Scientist: The target is a putative pterin-4-alpha-carbinolamine dehydratase from Modestobacter, possibly just one domain of it.
Target sequence: MARRILLNPDELSDALEELPEWAGDVHGIHRRVKGIDFRSAARCVTALADVAEELDHHPDVEISYGNLTVHLITHSVDGVTELDVEFARRADVHLDDAGETA
Starting antibody, heavy chain (HC) and light chain (LC), each numbered sequentially from its first residue: VH: EVQLLESGGGLVQPGGSLRLSCAASGFTFDDSYMTWVRQAPGKGLEWVSSINDEGTFIYYADSVKGRFTISRDNSKNTLYLQMNSLRAEDTAVYYCAKNYIDDDDTDALDLWGRGTLVTVSS VL: DIQMTQSPSSLSASVGDRVTITCRASQSSSKYFNWYQQKPGKAPKLLIYAASSLQSGVPSRFSGSGSGTDFTLTISSLQPEDFATYYCQQILYQRYTFGQGTKLEIK

Backbone model:
């Protein structure tokens, strides 16, 4: 269970220690997978859709010229929350796989 | 039927360690955030630490961060507080509490144990 | 840092009186604001959550109001069992902060 309560900068910094591939601040976090072809990025996004439905929380996603970028923010509170961190934790499984096979 | 029961309190010397337990019954423990709150004799309530249902989000008050460790065993319906490097100012009754959380931005401590006394004294 | 200033620190009142206790937070929070009652030798008990929602089993003479930084607990007609210490609590970010308490005594 993850709450829609804002993380302050220190709380986010602590959370990101376990998420080394993610960067950003209290206004949004992101992870970029480089060197991924479009079809592989699309498959990865399809896998992320399952995470989004489980959490009822949806990322912003960019597929652009060999990059897949996943952005996380909780728009209803205009900042990063536990939901964003939980999404990132679950997403890493799929993003790691996509990075390995790119 | 629904209850929280703390144990493990006692007398300990400064610099010592103590582990508190909180046995939960009558609700789905593994769906609940849990919280430790303490109260020094004759003083007010002070939040100590909170942990989410899976133990993946953990938060501490500044006064205890680095010395105390909250944890849970969902298979035993038990919450723990490991207290190291104890100081005289840690003397308090320690309460275990359950967070009530809903989709409407509620987070409140709706169930409390009776507390267990920790005394840190030479 | 979050700080809560609860007023008054103590209060003497008679059965039947209307009682008001206030809390001022140092920073605005959303609706994560709660009130608790504690009788001597007992654990605290939740009264009001989300600033104004009455916890199940709490008498309707208790009410909460406020937003932003200023919050109020009201007891509309004080009963003998209401003599206790009352605490406000704010959650802002992932931190829980209690007010210092208001001791309500029988006059």
């Amino acid at each position: 269970m993850a709450r829609r309560i804002l993380l302050n900068p220190d709380e986010l910094s602590d959370a990101l220690e376990e998420l080394p591939e993610w960067a950003g601040d209290v206004h949004g976090i992101h992870r970029r997978v480089k060197g991924i072809d479009f079809r592989s990025a699309a498959r990865c996004v399809t896998a992320l859709a399952d995470v989004a439905e489980e959490l009822d929380h949806h990322p912003d996603v960019e597929i652009s010229y060999g990059n897949l970028t996943v952005h996380l923010i909780t728009h209803s509170v205009d900042g990063v929350t536990e939901l964003d961190v939980e999404f990132a934790r679950r997403a890493d499984v799929h993003l790691d796989d996509a990075g390995e096979t790119a | 039927e629904v209850q929280l029961l703390e144990s493990g309190g006692g007398l300990v010397q400064p610099g010592g360690s103590l582990r508190l337990s909180c046995a939960a019954s009558g609700f789905t423990f593994d769906d609940s955030y849990m919280t430790w709150v303490r109260q020094a004799p004759g003083k007010g309530l002070e939040w100590v630490s909170s942990i989410n249902d899976e133990g993946t989000f953990i938060y501490y008050a500044d006064s205890v961060k680095g010395r105390f460790t909250i944890s849970r065993d969902n298979s035993k319906n038990t919450l723990y507080l490991q207290m190291n490097s104890l100081r005289a100012e840690d003397t308090a009754v320690y309460y275990c509490a359950k967070n009530y959380i809903d989709d409407d931005d509620t987070d409140a401590l709706d169930l409390w144990g009776r507390g267990t006394l920790v005394t840190v004294s030479s | 840092d979050i700080q809560m200033t609860q007023s008054p620190s103590s209060l003497s009142a008679s059965v039947g009186d209307r009682v008001t206790i206030t809390c001022r937070a140092s920073q605005s929070s959303s609706k994560y604001f709660n009130w608790y009652q504690q009788k001597p030798g007992k654990a605290p008990k939740l009264l009001i959550y989300a600033a104004s929602s009455l916890q199940s089993g709490v008498p309707s003479r208790f009410s909460g109001s406020g937003s932003g930084t200023d919050f109020t607990l009201t007891i509309s007609s004080l009963q003998p069992e209401d003599f206790a210490t009352y605490y406000c609590q704010q959650i802002l970010y992932q931190r829980y902060t209690f007010g210092q308490g208001t001791k309500l005594e029988i006059k």

Colleague: Every structure and every effect on binding discussed here comes from a prediction model, not from a laboratory measurement.

Scientist: Quick sanity check on HC aspartate 107 to tyrosine with LC glutamine 94 to asparagine: gain, loss, or wash? In CDR-H3, Asp107 forms a salt bridge with target Arg3. In CDR-L3, Gln94 hydrogen-bonds to Arg3 and to the backbone of Ile5 and Leu6, and lies against Ile5, Leu7 and Glu11.

Colleague: Loss, a plain one by prediction, so the starting design stays the running best. Tyr107 still hydrogen-bonds to Arg3 but has no charge to pair with it. Asn94 holds Glu11 and lets go of Arg3, Ile5 and Leu6, probably because its side chain is shorter. The two swaps can't be separated.

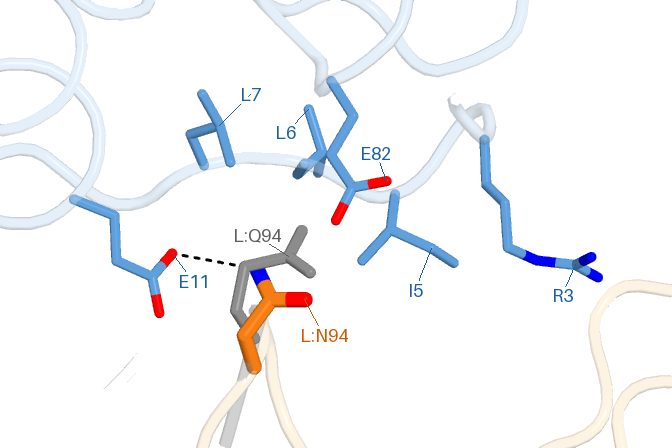
LC glutamine 94 to asparagine, with the old side chain in gray, the new one in orange, and target residues including Arg3, Ile5 and Glu11 in blue. These views use one predicted model apiece and draw its polar contacts as dashes; some don't hold up in repeat predictions, and the text doesn't count them.

Scientist: What would you expect if HC asparagine 52 to serine and LC tyrosine 93 to asparagine were applied together? Asn52, in CDR-H2, only grazes target Met1. Tyr93, in CDR-L3, rests on Leu6 and Asn8.

Colleague: Expect much weaker binding, according to the model; the running best is unchanged. Ser52 has no lasting contact, and Asn93 just skims Ile5 and Leu6. Neighboring HC Asp53 also loses its hold on Met1. A small polar side chain probably covers leucine poorly, though the pair doesn't show which swap matters more.

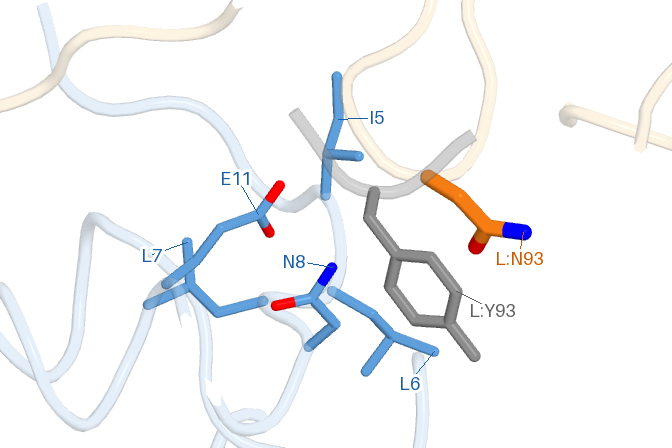
LC tyrosine 93 to asparagine, beside target residues Leu6 and Asn8.

Scientist: Could you give me your best estimate of whether HC tyrosine 33 to methionine plus HC tyrosine 59 to valine strengthens, weakens or preserves binding? Tyr33, in CDR-H1, covers target Met1, Arg3 and Glu82, with hydrogen bonds to Glu82 and the Met1 backbone. Tyr59, in CDR-H2, hydrogen-bonds to Glu82.

Colleague: Weakens it severely, by this estimate, and the swaps are dropped. The model finds no binding pose it trusts, so there are no new contacts to read. One likely factor is that neither methionine nor valine has a hydroxyl to offer Glu82.

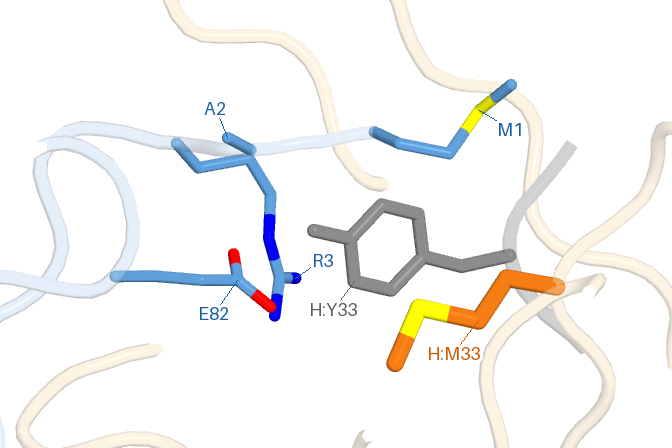
HC tyrosine 33 to methionine, near target residues Met1, Arg3 and Glu82.

Scientist: Assess whether the variant with LC tyrosine 93 to glutamate and LC arginine 95 to serine is likely to gain or lose affinity. Tyr93 again sits on target Leu6 and Asn8; Arg95, also in CDR-L3, lightly brushes Glu11.

Colleague: Likely to lose a great deal of affinity, the predictions say, so the running best stands. Again no reliable pose emerges. Glutamate puts a charge where an aromatic ring had covered a leucine, which is a plausible cause, but the arginine changed too.

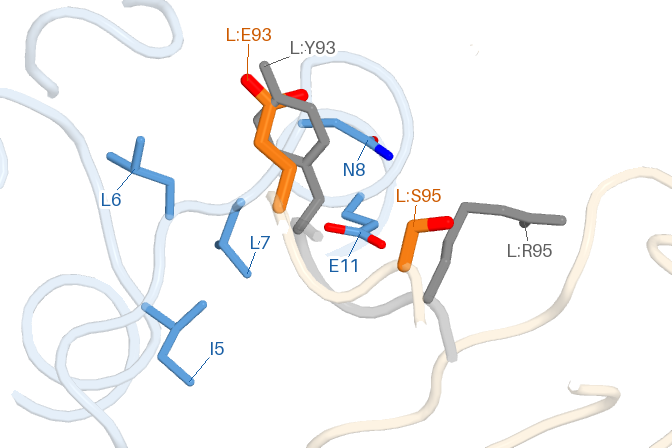
LC tyrosine 93 to glutamate and LC arginine 95 to serine, near target residues Leu6, Asn8 and Glu11.

Scientist: Quick check on HC phenylalanine 57 to tryptophan with LC tyrosine 32 to aspartate: gain, loss, or wash? Phe57, in CDR-H2, lies across target Glu82, Val85, Glu86 and Arg89, all on one helix. Tyr32, in CDR-L1, sits against Ile5.

Colleague: Loss, and a large one as modelled; neither swap is kept. The complex has no dependable pose. Tryptophan may be too bulky for phenylalanine's place, and aspartate is a poor partner for isoleucine. Either could contribute.

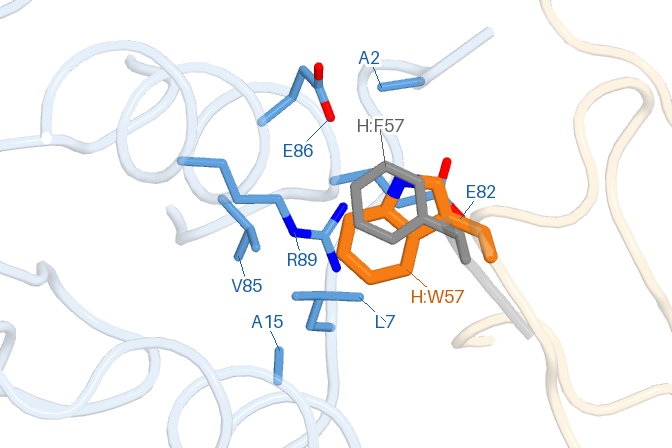
HC phenylalanine 57 to tryptophan, with target residues including Glu82, Val85, Glu86 and Arg89.

Scientist: What would you expect from HC phenylalanine 57 to glycine combined with LC glutamine 94 to lysine? Phe57 has the same helix contacts, and Gln94 still bridges target Arg3, Ile5, Leu6 and Glu11.

Colleague: Expect far weaker binding, on the model's evidence, with the running best untouched. The pose can't be trusted here either. Glycine has no side chain to cover the helix, and lysine brings a positive charge toward Arg3. Those are reasonable suspects, not separate verdicts.

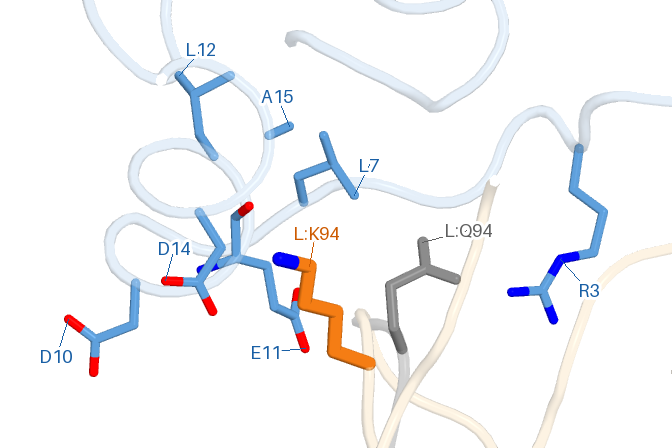
LC glutamine 94 to lysine, laid onto the earlier design's pose, near target residues Arg3, Leu7 and Glu11.

Scientist: Does HC aspartate 53 to serine plus HC isoleucine 101 to valine strengthen, weaken or preserve binding, at your best estimate? Asp53, in CDR-H2, touches target Met1 and hydrogen-bonds to its backbone. Ile101, in CDR-H3, rests on Met1 and Arg3.

Colleague: Strengthens it, by this estimate, and plainly. Both swaps carry forward into a new running best. Val101 keeps the Met1 and Arg3 contacts, while Ser53 has no steady partner. The contact list is shorter than before, so it doesn't explain the predicted gain.

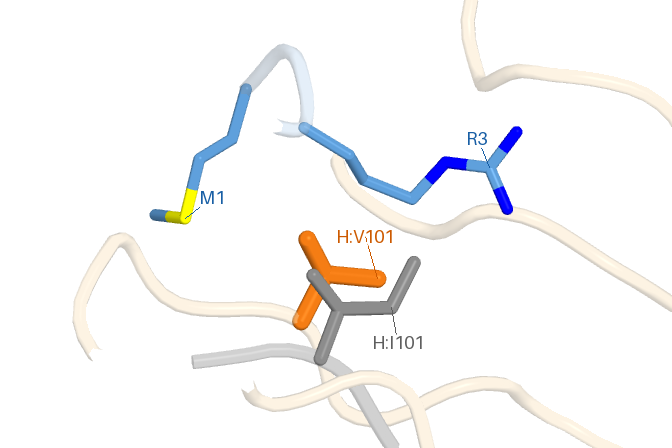
HC isoleucine 101 to valine, beside target residues Met1 and Arg3.

Scientist: Is the variant with HC glutamate 54 to aspartate and LC glutamine 94 to histidine likely to gain or lose affinity? Glu54, in CDR-H2, has no steady contact in the running best. Gln94 still reaches target Arg3, Ile5, Leu6, Leu7 and Glu11.

Colleague: Likely to lose some affinity, in the model's view, so both swaps are set aside. Asp54 remains without a partner. His94 keeps Arg3 and adds Glu82, but drops its hydrogen bond to the Leu6 backbone. The contacts are mixed and don't clearly account for the result.

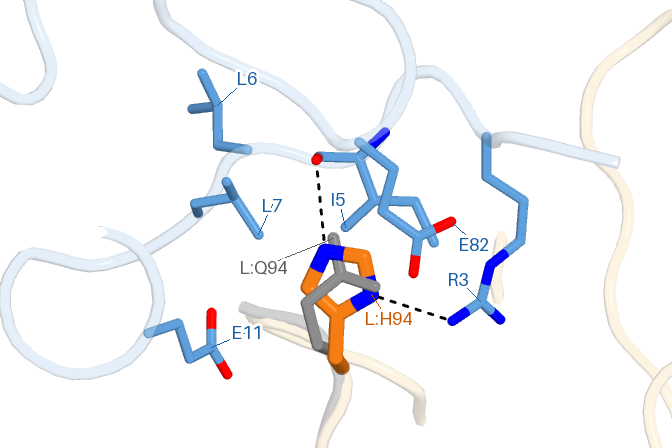
LC glutamine 94 to histidine, near target residues Arg3, Ile5, Leu6, Glu11 and Glu82.

Scientist: LC tyrosine 93 to threonine with LC arginine 95 to tyrosine: gain, loss, or wash? Tyr93 now covers target Leu6, Leu7 and Asn8, while Arg95 lightly meets Glu11.

Colleague: Loss, predicted to be large, and the running best holds. No pose is firm enough to interpret. Threonine is much smaller than tyrosine and probably leaves the leucines exposed; the part played by Tyr95 is unknown.

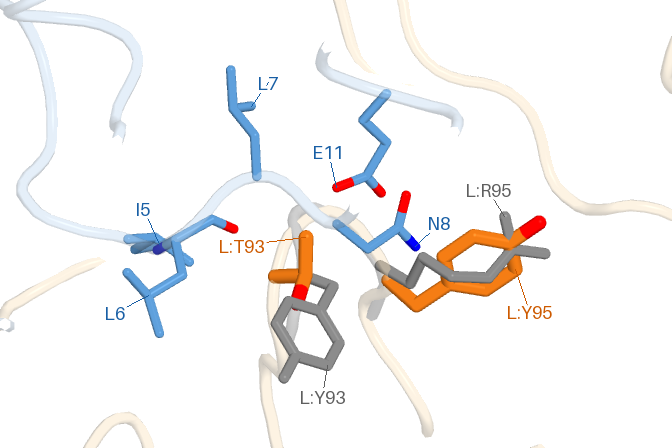
LC tyrosine 93 to threonine and LC arginine 95 to tyrosine, laid onto the earlier design's pose, near target residues Leu6, Leu7, Asn8 and Glu11.

Scientist: What would you expect if HC glutamate 54 to arginine and LC tyrosine 96 to methionine went in together? Glu54 is still unpartnered, and Tyr96, in CDR-L3, hydrogen-bonds to target Arg3.

Colleague: Expect roughly unchanged binding, as computed. With no improvement, the swaps aren't adopted. Arg54 gains a salt bridge with Glu86 but sits near Arg90, another positive charge. Met96 loses the Arg3 hydrogen bond. Those changes may offset one another.

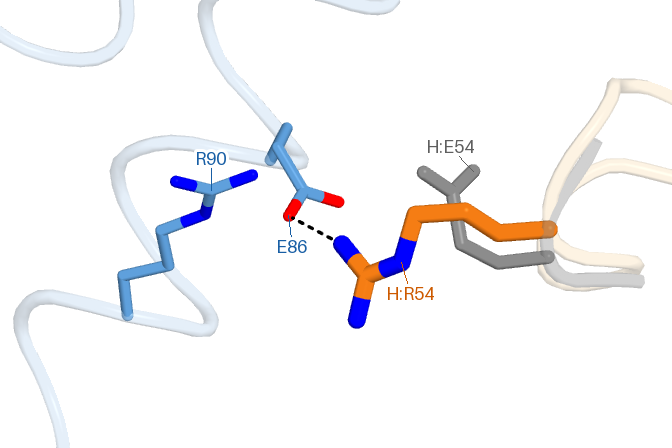
HC glutamate 54 to arginine, near target residues Glu86 and Arg90.

Scientist: Your best estimate for HC phenylalanine 57 to aspartate plus HC aspartate 102 to leucine: stronger, weaker or preserved? Phe57 covers target Glu82, Val85 and Arg89; Asp102, in CDR-H3, makes slight contact with Met1.

Colleague: Weaker by a wide margin, on this estimate, and the running best remains. The pose is again unreliable. Aspartate replaces a greasy ring with a negative charge close to Glu82, a likely source of trouble, though Leu102 can't be cleared.

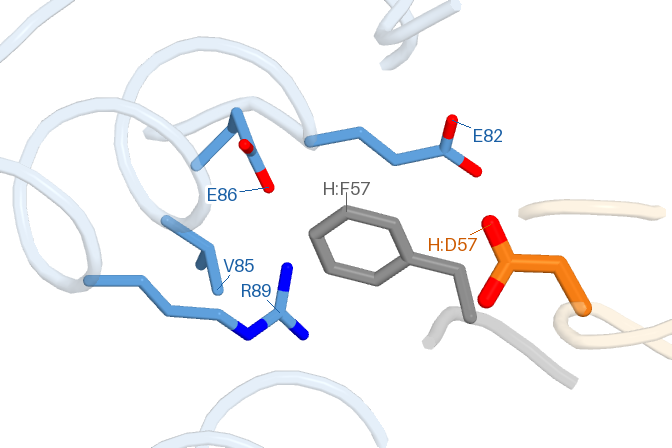
HC phenylalanine 57 to aspartate, with target residues Glu82, Val85, Glu86 and Arg89.

Scientist: Would HC tyrosine 59 to phenylalanine with HC aspartate 103 to glutamate be likely to gain or lose affinity? Tyr59 hydrogen-bonds to target Glu82. Asp103, in CDR-H3, just reaches Arg4.

Colleague: Likely to lose much of it, the model suggests; neither swap is retained. Phe59 leans on Glu11 instead, and Glu103 has only faint contact with Met1 and Arg4. Losing the hydroxyl that served Glu82 is the likeliest reason visible, but the swaps weren't tested apart.

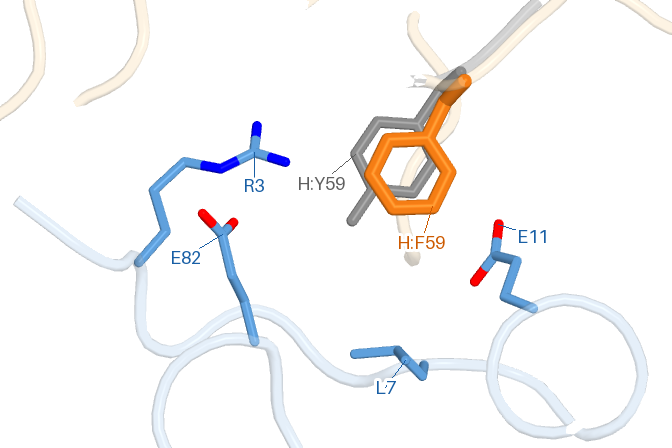
HC tyrosine 59 to phenylalanine, near target residues Glu11 and Glu82.

Scientist: Now HC aspartate 103 to tyrosine and LC isoleucine 91 to threonine: gain, loss, or wash? Asp103 grazes target Arg4, and Ile91, in CDR-L3, grazes Ile5.

Colleague: Loss, again large in the predictions, so the running best is kept. The whole pose shifts. Tyr103 barely meets Arg3, Thr91 meets nothing steadily, and HC Asp107 loses its salt bridge with Arg3. That lost charge pairing may matter, but what moved the pose is unclear.

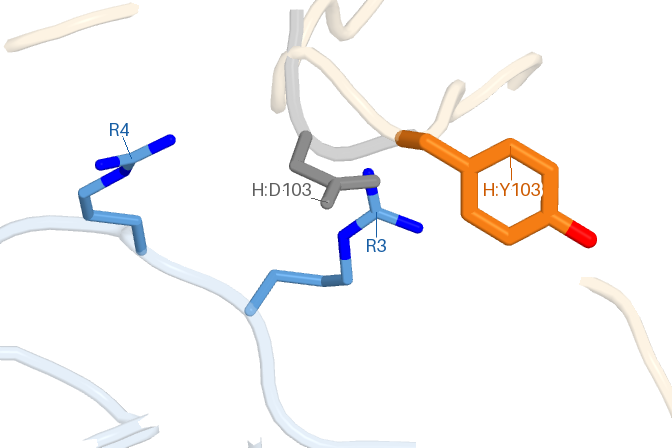
HC aspartate 103 to tyrosine, near target residues Arg3 and Arg4.

Scientist: What should I expect from HC phenylalanine 57 to tyrosine with LC tyrosine 93 to glutamine? Phe57 lies on target Glu82, Val85 and Arg89, and Tyr93 on Leu6, Leu7 and Asn8.

Colleague: Expect much weaker binding, by the model's reckoning, and no change to the running best. It gives no trustworthy pose. Glutamine lacks the ring that covered the leucines, and tyrosine adds a polar hydroxyl at position 57. Either may hurt.

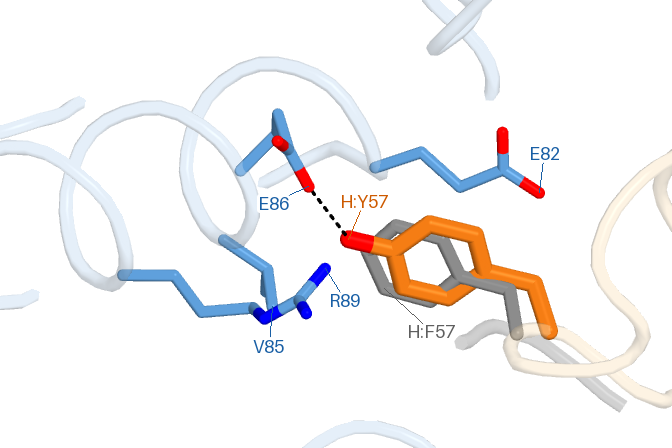
HC phenylalanine 57 to tyrosine, with target residues Glu82, Val85, Glu86 and Arg89.

Scientist: And HC tyrosine 33 to phenylalanine plus LC glutamine 94 to histidine: does it strengthen, weaken or preserve binding? Tyr33 contacts target Arg3 and Glu82, with a hydrogen bond to Glu82. Gln94 has its usual partners, Arg3, Ile5, Leu6, Leu7 and Glu11.

Colleague: Strengthens it, by this estimate, and clearly; both swaps join the running best. Phe33 lies on Met1 and Arg3. His94 hydrogen-bonds to Glu82 and to the Ile5 and Leu6 backbone, while its own backbone bonds to Glu11. Histidine may make up for the lost tyrosine hydroxyl at Glu82. It fared worse alongside Asp54, so its benefit seems to depend on context.

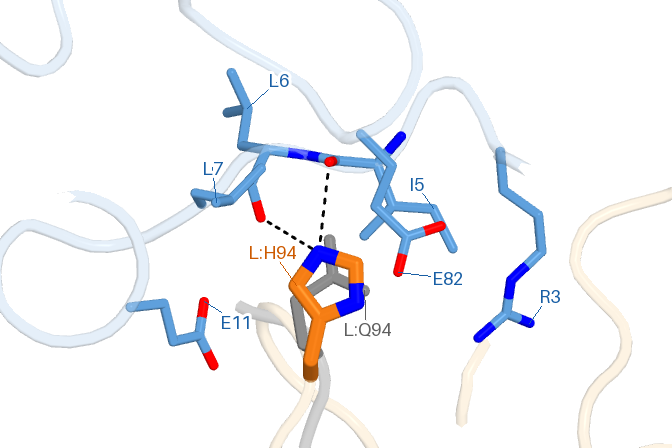
LC glutamine 94 to histidine, with target residues Ile5, Leu6, Leu7, Glu11 and Glu82.

Scientist: Assess HC aspartate 107 to tryptophan with LC tyrosine 32 to tryptophan: likely to gain or lose affinity? Asp107 pairs with target Arg3, and Tyr32 has slight contact with Ile5.

Colleague: Likely to lose a lot of affinity, as predicted, so neither goes forward. Trp32 does settle against Ile5, but Trp107 finds no steady contact. Giving up the negative charge opposite Arg3 is the probable cost.

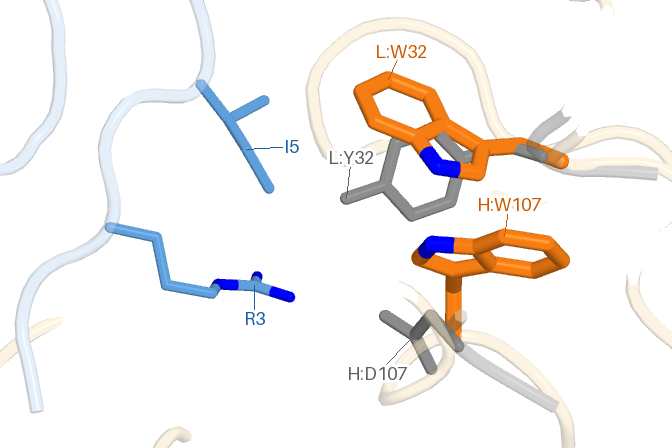
HC aspartate 107 to tryptophan and LC tyrosine 32 to tryptophan, near target residues Arg3 and Ile5.

Scientist: HC valine 101 to glutamine with LC histidine 94 to serine: gain, loss, or wash? Val101 lightly touches target Arg3. His94 engages Ile5, Leu6, Leu7, Glu11 and Glu82.

Colleague: Loss, and the model makes it a big one; the running best survives. Ser94 hydrogen-bonds to Arg3 but gives up all of histidine's other contacts, probably because it is too small. Gln101 makes only glancing contact with Met1 and Arg3, and its share of the loss is unknown.

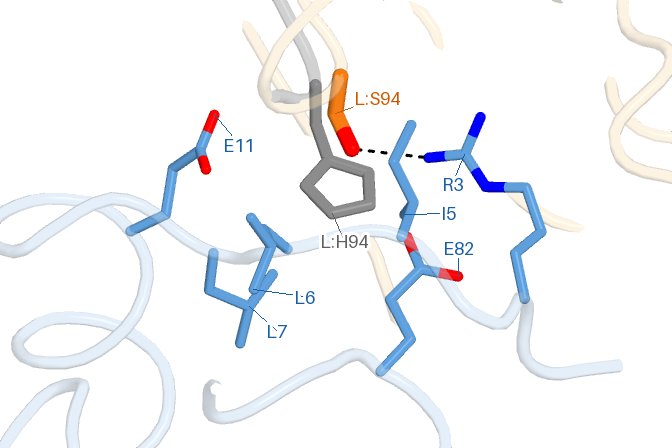
LC histidine 94 to serine, near target residues Arg3, Ile5, Leu6, Glu11 and Glu82.

Scientist: What would you expect if HC valine 101 to isoleucine and LC arginine 95 to glutamine were applied? Val101 has light contact with target Arg3, and Arg95 with Asn8 and Glu11.

Colleague: Expect stronger binding, plainly so in the predictions, and both swaps are carried forward. Ile101, the original residue restored, rests more firmly on Arg3, and Gln95 hydrogen-bonds to Glu11. Both contacts could help, but the credit can't be divided.

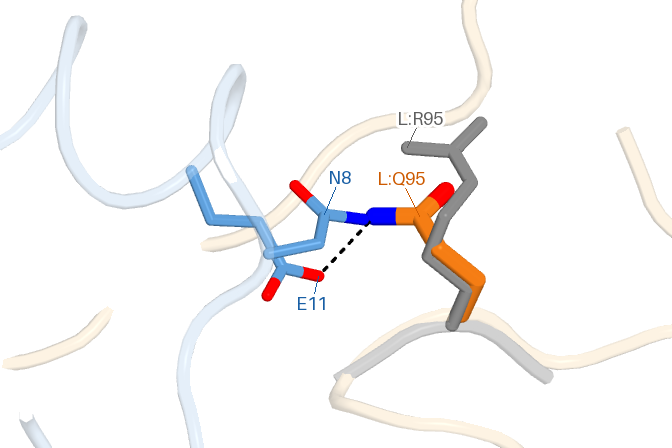
LC arginine 95 to glutamine, near target residues Asn8 and Glu11.

Scientist: Which design finishes best, then?

Colleague: This last one, predicted to bind far better than the start. It differs by HC Phe33 and Ser53, and LC His94 and Gln95.
Final design, HC and LC: VH: EVQLLESGGGLVQPGGSLRLSCAASGFTFDDSFMTWVRQAPGKGLEWVSSINSEGTFIYYADSVKGRFTISRDNSKNTLYLQMNSLRAEDTAVYYCAKNYIDDDDTDALDLWGRGTLVTVSS VL: DIQMTQSPSSLSASVGDRVTITCRASQSSSKYFNWYQQKPGKAPKLLIYAASSLQSGVPSRFSGSGSGTDFTLTISSLQPEDFATYYCQQILYHQYTFGQGTKLEIK

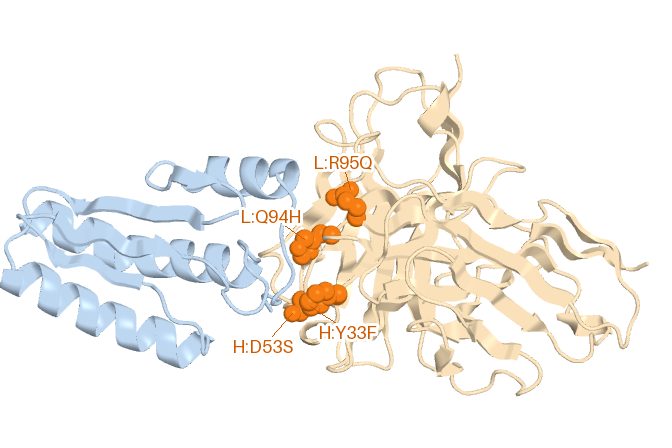
The whole final complex, with the target in pale blue, the binder in pale orange, and the side chains that differ from the start as orange spheres.

Scientist: So what does this target want from a binder?

Colleague: The predictions favor an aromatic clamp with well-placed polar groups. Keep phenylalanine at HC 57, over the helix from Glu82 to Arg89: tryptophan, tyrosine, glycine and aspartate all sit in heavily losing variants. Keep tyrosine at LC 93, over Leu6, Leu7 and Asn8; asparagine, glutamate, threonine and glutamine fare no better there. Every one of those variants carried a second swap, so the pattern is stronger than any single case.

Scientist: And the polar positions?

Colleague: Keep aspartate at HC 107 for Arg3, and tyrosine at HC 59 for Glu82. At LC 94, favor a side chain that spans Ile5, Leu6 and Glu11. Histidine does so in the final design, and glutamine is workable; asparagine, serine and lysine appear only in losing variants. Glutamine at LC 95 suits Glu11.

Scientist: Where is there room to move?

Colleague: HC 33 accepts tyrosine or phenylalanine, and HC 101 isoleucine or valine. Serine at HC 53 is compatible with the best design, where it hydrogen-bonds to the Met1 backbone. Avoid small or charged replacements on the greasy patches, and avoid losing the negative charge facing Arg3. Be cautious at HC 103 too: both variants there lose heavily, though its contacts are slight and don't say why.